# Shaping an antibody against an arginine–tRNA ligase

The target is an arginine–tRNA ligase from an Actinomycetes bacterium, possibly a single domain of the enzyme that loads arginine onto its tRNA. The site is a helical surface mixing hydrophobic and charged side chains, and the binder is an antibody Fv.

Target sequence: MRNVTPIIEHTAERELAMRVLQFDSAFWDTLDKYSPHRLCTYLYDLASSFSSFYEQCSVLKADSQDQRNSRLMLCDLTARVMQAGLGVLGIEAPEQM

Starting antibody: VH: EVQLVESGGGLVQPGGSLRLSCATSGFTFSDYEMSWVRQPPGKALEWLGFIDMLRYGETTEYSASVKGRFSISRDNSQSILYLQMNTLRAEDSATYYCARGGLLHYDMDYWGQGTSVTVSS VL: DIVMTQSPSSLAVSAGEKVTMSCKSSQSLLSILGFYDKLAWYQQKPGQSPKLLIYWASNRYSGVPDRFTGSGSGTDFTLTINGVQAEDLAVYYCKQNIRLRTFGGGTKLELK

Structure prediction before any mutation:
């Protein structure tokens, strides 16, 4: 499988990419500090960065195939991080059962 | 220009207490994780603990060597980081540094000059 | 409880030589997404505060000369100085930040 090379040109792309890369710290800090709030705040910020990216950096408006692939990769990584983070929060908050 | 300046070091008796300060400037202090690190004379660096940024609740964690004896706090309005050291022991004698965690990588990208603490009878 | 082991504890080299030093962690430092290892290198010159050289195992911090190269992954990491200069005489520390933070014991670099 060919690796996708990131192309970070727009401010919204850079912000989203940085948020994705920060997942590891959000995850481990949540566990080490027993602080679900830390992960919740991160996921909110990730979603906010994605919304800005989605609005400003359309995959359909990409200037090249490489830029299109880069934007699709950011979408995919964001979705996977959101799914993983929400899963952890669901495990950590089953008190209503 | 990012600056960190520690103060409050000195000579203290075993069992005593001391509070170190780290005055910061040149960045938005409340947006950054901050750490304390010490170095006994001629010895390796030892991380002591951190305090998280305001947005993440300013939560703290400590190394096992100081947990329960040392306390980190911050004053975001004055841009000052504190280290409260209680029940001091001879092995706490060291140069104490404050350091700022970078926003992306969280590695300590700016350090103060250090302040010296000597715990001696 | 991650243990960071550096070797050698000291080494002496002539100016212009290539130097390598080792840092080993007791656990993998690879991030969850697998894009980077959470390992940093610091330089501490005599009488000075430490300075960040390398973050994420191989990324040079701003202003760090090209002769400094970080490499490795997982549990085994190397700092290489390609063409040692007099101002590189220092103690070098590695540090993990995947679970809290832990420094290694340091490697002291001296000129012959």

Numbering runs sequentially along each chain. Antibody residues are marked heavy or light, and all others belong to the target. Each variant is built on, and compared with, the working design, meaning the best so far. Every structure and outcome here is a model's prediction, untested by experiment.

## The light-chain loops and their neighbours

Problem: Heavy Leu103 in CDR-H3 hydrogen-bonds through its backbone to target Gln22. In CDR-L1, light Ser31 rests on Asp24, and light Ile32 on Phe23, Asp24, Phe27 and Trp28. How would you rate heavy L103K + light S31G + light I32V for binding?

Solution: Harmful, the model predicts. Heavy Lys103 keeps the bond, but light Gly31 and Val32 largely give up packing on Asp24. Smaller side chains may loosen the fit, though no single swap can be blamed.

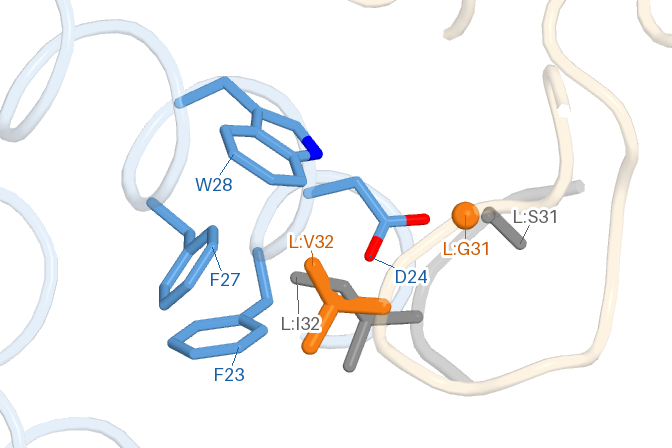
Light I32V + S31G beside target Phe23, Asp24, Phe27 and Trp28, with old side chains gray, new ones orange and target residues blue. Dashes in these pictures mark polar contacts in a single prediction; the text follows the consensus of the predictions, so the two can differ.

Problem: Light Ile32 lies on that aromatic patch, and light Trp56 in CDR-L2 covers target Leu21. Is light I32R + W56I bad news?

Solution: Yes, predicted binding worsens. The pose shifts, light Arg32 loses Trp28, and light Ile56 touches Asn3 as well as Leu21. A charge may suit the aromatic patch poorly, or the lost tryptophan may matter.

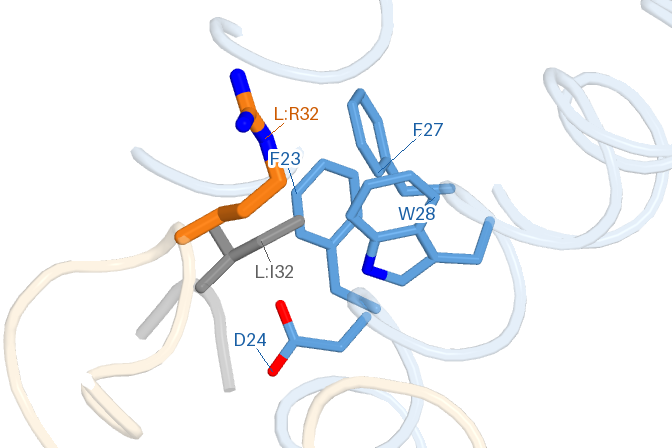
Light I32R with target Phe23, Asp24, Phe27 and Trp28.

Problem: Light Lys38 in CDR-L1 packs against and salt-bridges to target Asp24, and hydrogen-bonds to Ser25. Can light K38R be regarded as beneficial?

Solution: Yes, by prediction, and it enters the working design. Arginine keeps both polar links while its packing moves to Ser25. Its broad guanidinium group probably spans the two neighbours better.

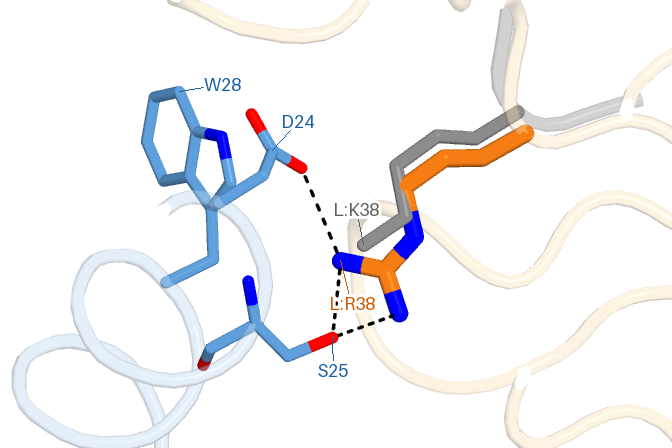
Light K38R with target Asp24, Ser25 and Trp28.

Problem: In CDR-H2, heavy Phe50 leans on target Lys33 and heavy Gly57 has no lasting contact. Light Phe35 in CDR-L1 touches Leu21 and Leu77. Is heavy F50R + heavy G57R + light F35L an upgrade?

Solution: Yes, a predicted upgrade, and all three are carried forward. Heavy Arg50 salt-bridges to Asp29, despite the like-charged Lys33 nearby. Heavy Arg57 packs on and hydrogen-bonds to His37, while light Leu35 retains only Leu21. The added contacts plausibly help, but the credit cannot be divided.

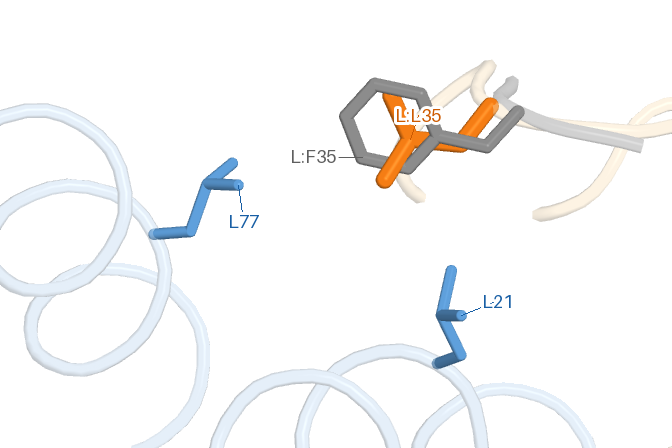
Light F35L with target Leu21 and Leu77.

Problem: Light Leu33 in CDR-L1 sits against target Val81. Is light L33R positive, negative or null for affinity?

Solution: Strongly negative, as modelled. Arginine leaves Val81 for Phe23, and heavy Asp52 loses its salt bridge to target Arg38. This hydrophobic corner probably offers a charge little compensation for shedding water.

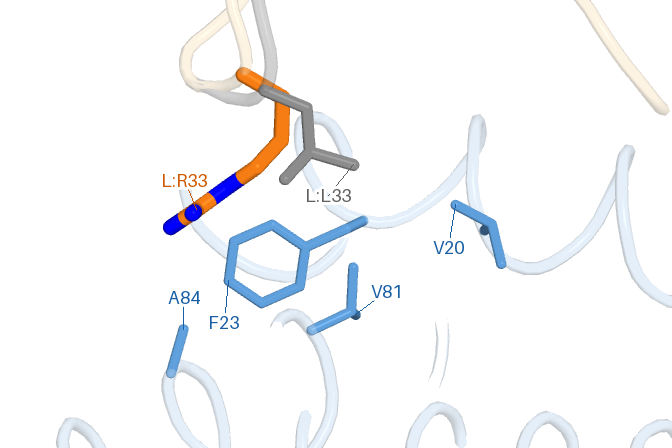
Light L33R with target Val20, Phe23, Val81 and Ala84.

## The heavy-chain loops across the helices

Problem: Heavy Arg55 in CDR-H2 packs on target Thr41 and salt-bridges to Asp45. What happens to affinity with heavy R55A?

Solution: Predicted affinity falls. Alanine holds neither contact and nothing else changes, suggesting that arginine's reach and charge are useful here.

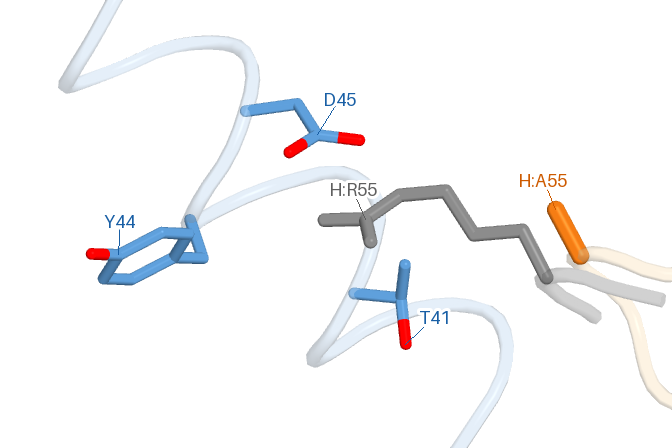
Heavy R55A with target Thr41, Tyr44 and Asp45.

Problem: Heavy Leu104 in CDR-H3 lies on target Met18 and Leu21, and light Ser31 on Asp24. How would you rate heavy L104Y + light S31H?

Solution: Very harmful, in the prediction. Heavy Tyr104 hydrogen-bonds to Glu15 but trades Leu21 for Gln22, and light His31 bonds to the Leu21 backbone. Heavy Asp52 loses both its salt bridges, to target Lys33 and Arg38. The bulkier rings may disturb the fit more than their bonds repay.

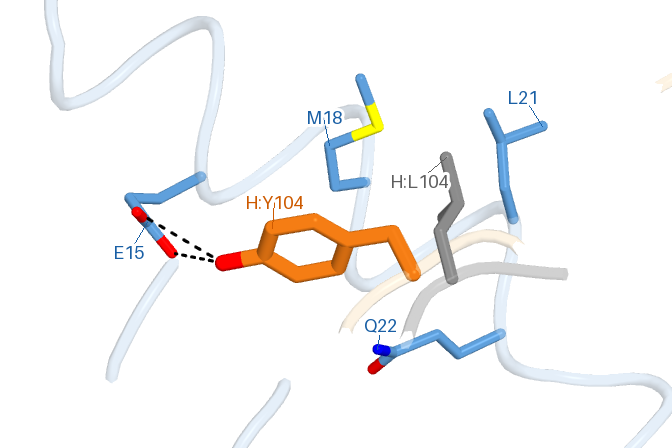
Heavy L104Y with target Glu15, Met18, Leu21 and Gln22.

Problem: Heavy Leu103 meets target Gln22 through its backbone. Is heavy L103M bad news?

Solution: No, it is predicted to be neither good nor bad, so leucine stays. Methionine keeps the bond, which needs no particular side chain.

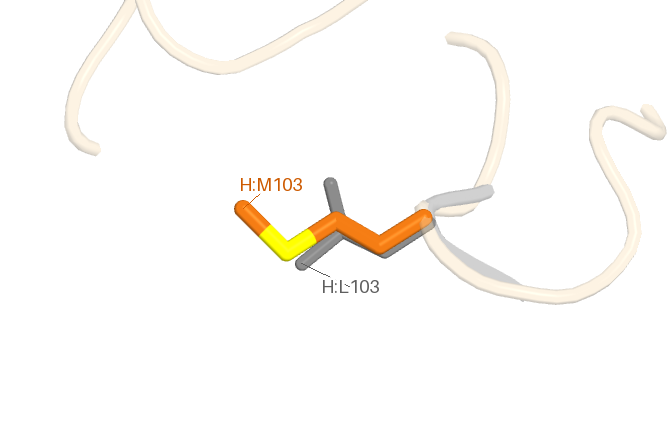
Heavy L103M, with no target residue near enough to draw.

Problem: Can heavy L103N, a polar swap at that same backbone contact, be regarded as beneficial?

Solution: No, its predicted effect is inconsequential, and it is not adopted. The Gln22 bond survives, so side-chain polarity seems unimportant here. Heavy Asp52 loses its bridge to target Arg38 without evident cost.

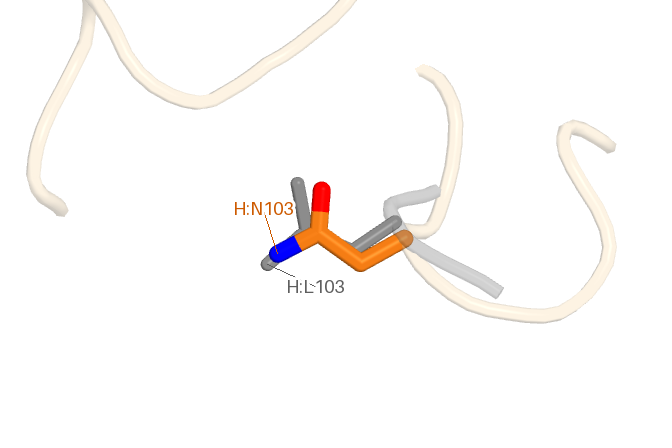
Heavy L103N, with no target residue within drawing range.

Problem: Heavy Arg57 engages target His37, heavy Tyr106 in CDR-H3 rests on Ser25, and light Leu33 on Val81. Is heavy R57Y + heavy Y106S + light L33S an upgrade?

Solution: No, a large predicted downgrade. The model cannot place the antibody reliably, so contacts explain nothing. Shrinking two packing residues to serine is a plausible cause.

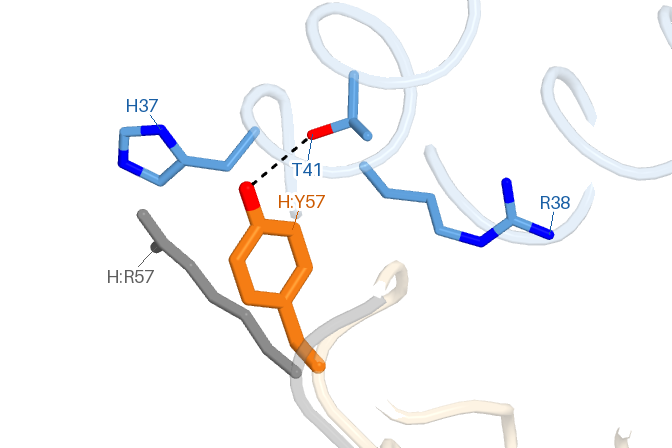
Heavy R57Y with target His37, Arg38 and Thr41.

Problem: Heavy Arg57 both packs on and hydrogen-bonds to target His37. Is heavy R57Y alone positive, negative or null for affinity?

Solution: Null, the model suggests, and arginine stays. Tyrosine packs on His37 and bonds to Thr41 instead. The preceding loss therefore probably involves one or both serines.

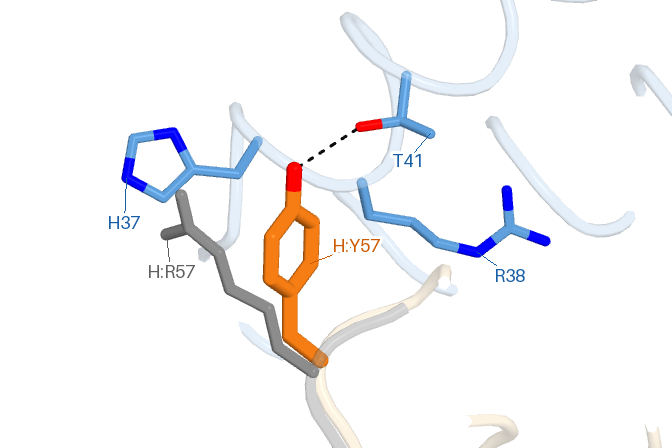
Heavy R57Y alone, with target His37, Arg38 and Thr41.

Problem: What happens to affinity when heavy R57L puts a nonpolar side chain at that His37 contact?

Solution: Predicted affinity holds steady, and the working design is unchanged. Leucine packs on His37 without a hydrogen bond, so covering the ring appears sufficient.

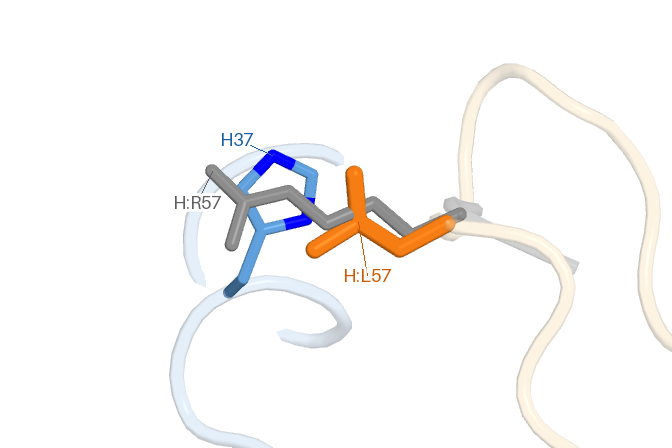
Heavy R57L with target His37.

## Contacts shared between heavy and light chains

Problem: Heavy Arg57 covers target His37, while light Arg38 salt-bridges to Asp24 and packs on it and Ser25. How would you rate heavy R57G + light R38K?

Solution: Harmful, by prediction. Glycine leaves His37, and lysine keeps the salt bridge but hydrogen-bonds to Ser25 instead of packing there. Undoing the earlier light-chain gain probably contributes, and uncovering His37 may too.

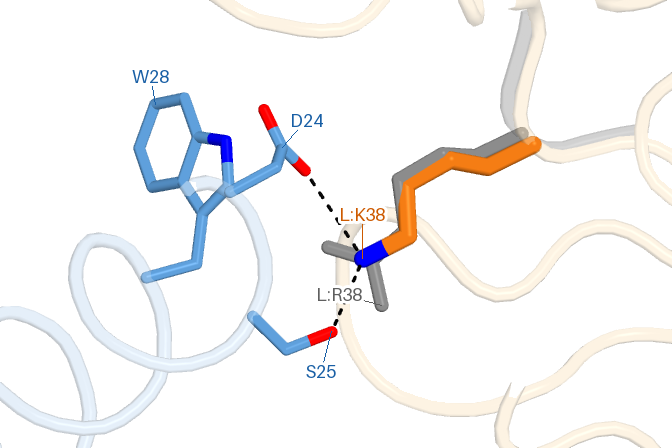
Light R38K with target Asp24, Ser25 and Trp28.

Problem: Heavy Tyr56 in CDR-H2 packs on target Arg38 and Thr41, heavy Leu103 bonds to Gln22, and light Ile98 in CDR-L3 touches Trp28. Is heavy Y56R + heavy L103W + light I98L bad news?

Solution: Yes, very bad news for predicted binding. No trustworthy pose emerges, so the cause is open. Arginine beside target Arg38 could be repelled, or tryptophan could be too bulky.

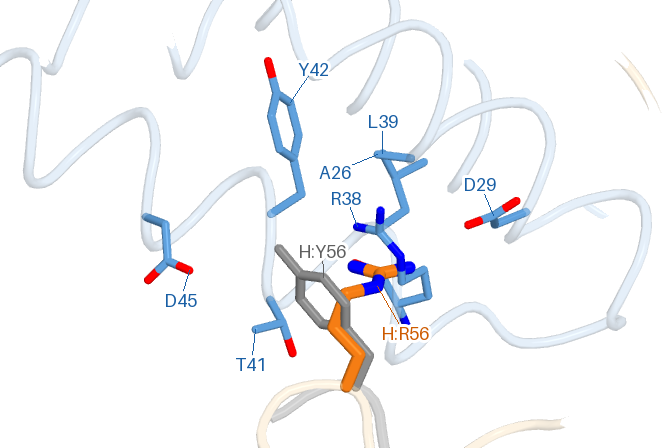
Heavy Y56R laid onto the earlier design's pose, with target residues including Asp29, Arg38, Thr41 and Asp45.

Problem: Heavy Arg55 holds target Thr41 and Asp45, heavy Leu104 covers Met18 and Leu21, and heavy Tyr106 meets Ser25. Can heavy R55V + L104W + Y106N be regarded as beneficial?

Solution: No, it is predicted to be severely detrimental. The pose moves, heavy Val55 only grazes Asp45, and heavy Asn106 has no stable partner. Heavy Trp104 lies on Arg14, Ala17 and Leu21. The lost salt bridge probably contributes, as with alanine, and extra bulk may add to the damage.

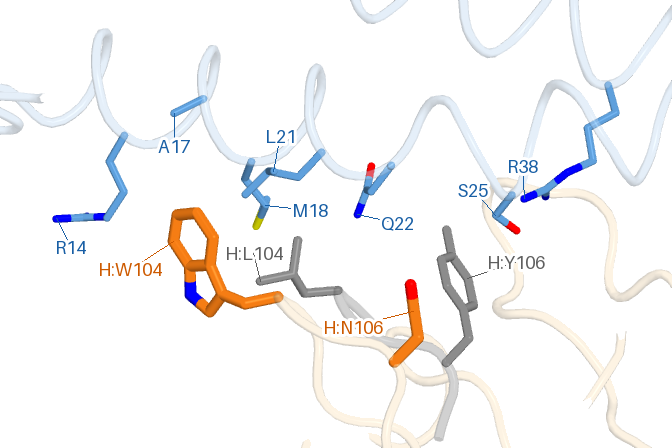
Heavy L104W + Y106N with target residues including Arg14, Ala17, Met18, Leu21 and Ser25.

Problem: Heavy Arg57 touches target His37, and light Leu35 touches Leu21. Is heavy R57G + light L35G an upgrade?

Solution: No, a predicted downgrade. Neither glycine keeps a contact. Lost packing or looser loops could explain it, with each swap's share unknown.

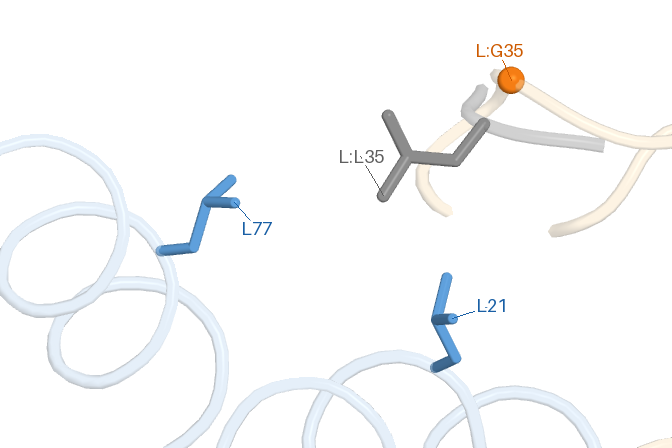
Light L35G with target Leu21 and Leu77.

Problem: Heavy Asp52 in CDR-H2 salt-bridges to target Lys33 and Arg38, close to the like-charged Asp29. Heavy Tyr56 packs on Arg38 and Thr41, and heavy Arg57 engages His37. Is heavy D52E + Y56W + R57K positive, negative or null for affinity?

Solution: Negative, as modelled. Heavy Trp56 and Lys57 preserve the packing, though the His37 hydrogen bond goes. Heavy Glu52 loses both bridges yet stays near Asp29, which may leave repulsion unbalanced.

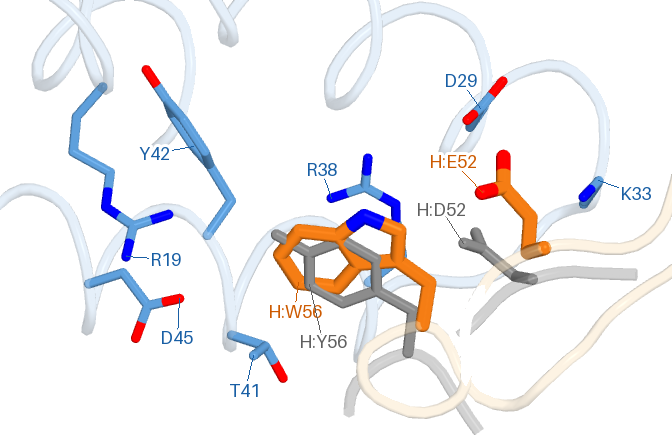
Heavy Y56W + D52E with target residues including Asp29, Lys33, Arg38 and Thr41.

Problem: Heavy Gly102 in CDR-H3 has no lasting contact. Light Tyr36 in CDR-L1 packs on target Leu21 and hydrogen-bonds to its backbone. What happens to affinity with heavy G102N + light Y36I?

Solution: Predicted affinity rises, and both swaps are kept. Heavy Asn102 makes no steady contact and light Ile36 hardly reaches Leu21, so their own contacts do not explain it. Light Arg38 takes over the Leu21 backbone bond, and heavy Leu104 and Tyr106 gain contacts with Gln22, though light Ile32 loses a backbone bond to Asp24 and light Ile98 leaves Trp28. The loops may simply settle better.

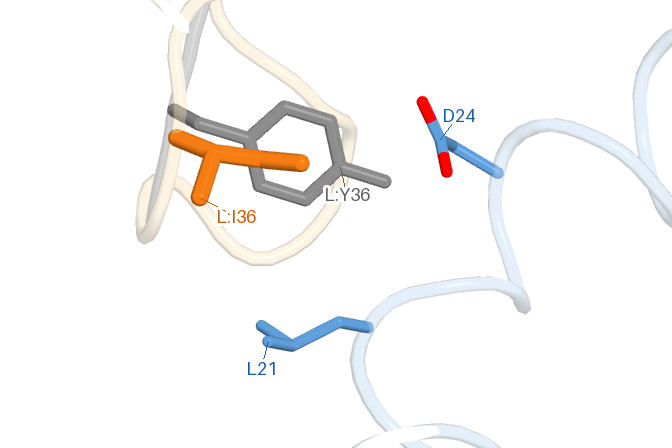
Light Y36I with target Leu21 and Asp24.

## The whole interface

The best design carries heavy F50R + G57R + G102N and light F35L + Y36I + K38R. It is predicted to bind far better than the start, with a confidently modelled interface.

Final antibody: VH: EVQLVESGGGLVQPGGSLRLSCATSGFTFSDYEMSWVRQPPGKALEWLGRIDMLRYRETTEYSASVKGRFSISRDNSQSILYLQMNTLRAEDSATYYCARGNLLHYDMDYWGQGTSVTVSS VL: DIVMTQSPSSLAVSAGEKVTMSCKSSQSLLSILGLIDRLAWYQQKPGQSPKLLIYWASNRYSGVPDRFTGSGSGTDFTLTINGVQAEDLAVYYCKQNIRLRTFGGGTKLELK

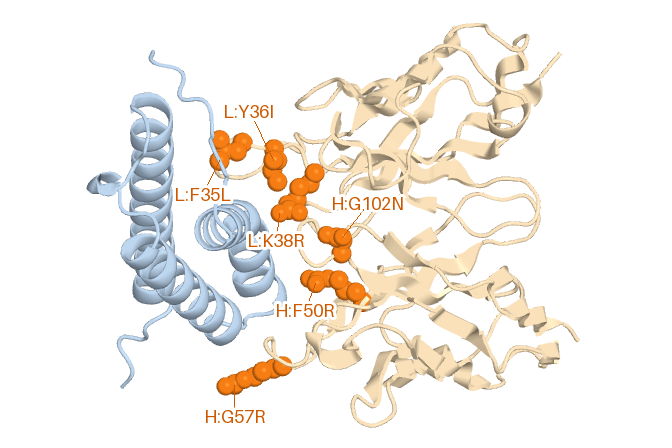
The final complex, with the target pale blue, the antibody pale orange and side chains that differ from the start as orange spheres.

The predictions favor arginines facing the target's aspartates. Light Arg38 at Asp24 and heavy Arg55 at Asp45 are each supported by a single swap, while heavy Arg50 at Asp29 helps only as part of a group as far as these variants show.

They also favor hydrophobic packing, with light Leu33 on Val20 and Val81 and, less certainly, light Ile32 on the aromatic patch, light Leu35 and Trp56 on Leu21, and heavy Leu104 on Met18. Heavy Tyr56 and Tyr106 supply rings against target Arg38 and Ser25. Heavy position 57 accepts arginine, tyrosine or leucine over His37, and heavy position 103 accepts leucine, methionine or asparagine. The salt bridges of heavy Asp52 are absent from the final model, so they seem dispensable.

The clearest things to avoid, by these predictions, are arginine at light position 33 and a short side chain at heavy position 55. Evidence from combined swaps also cautions against large rings at heavy position 104, charge at light position 32, and trimming packing residues to glycine or serine.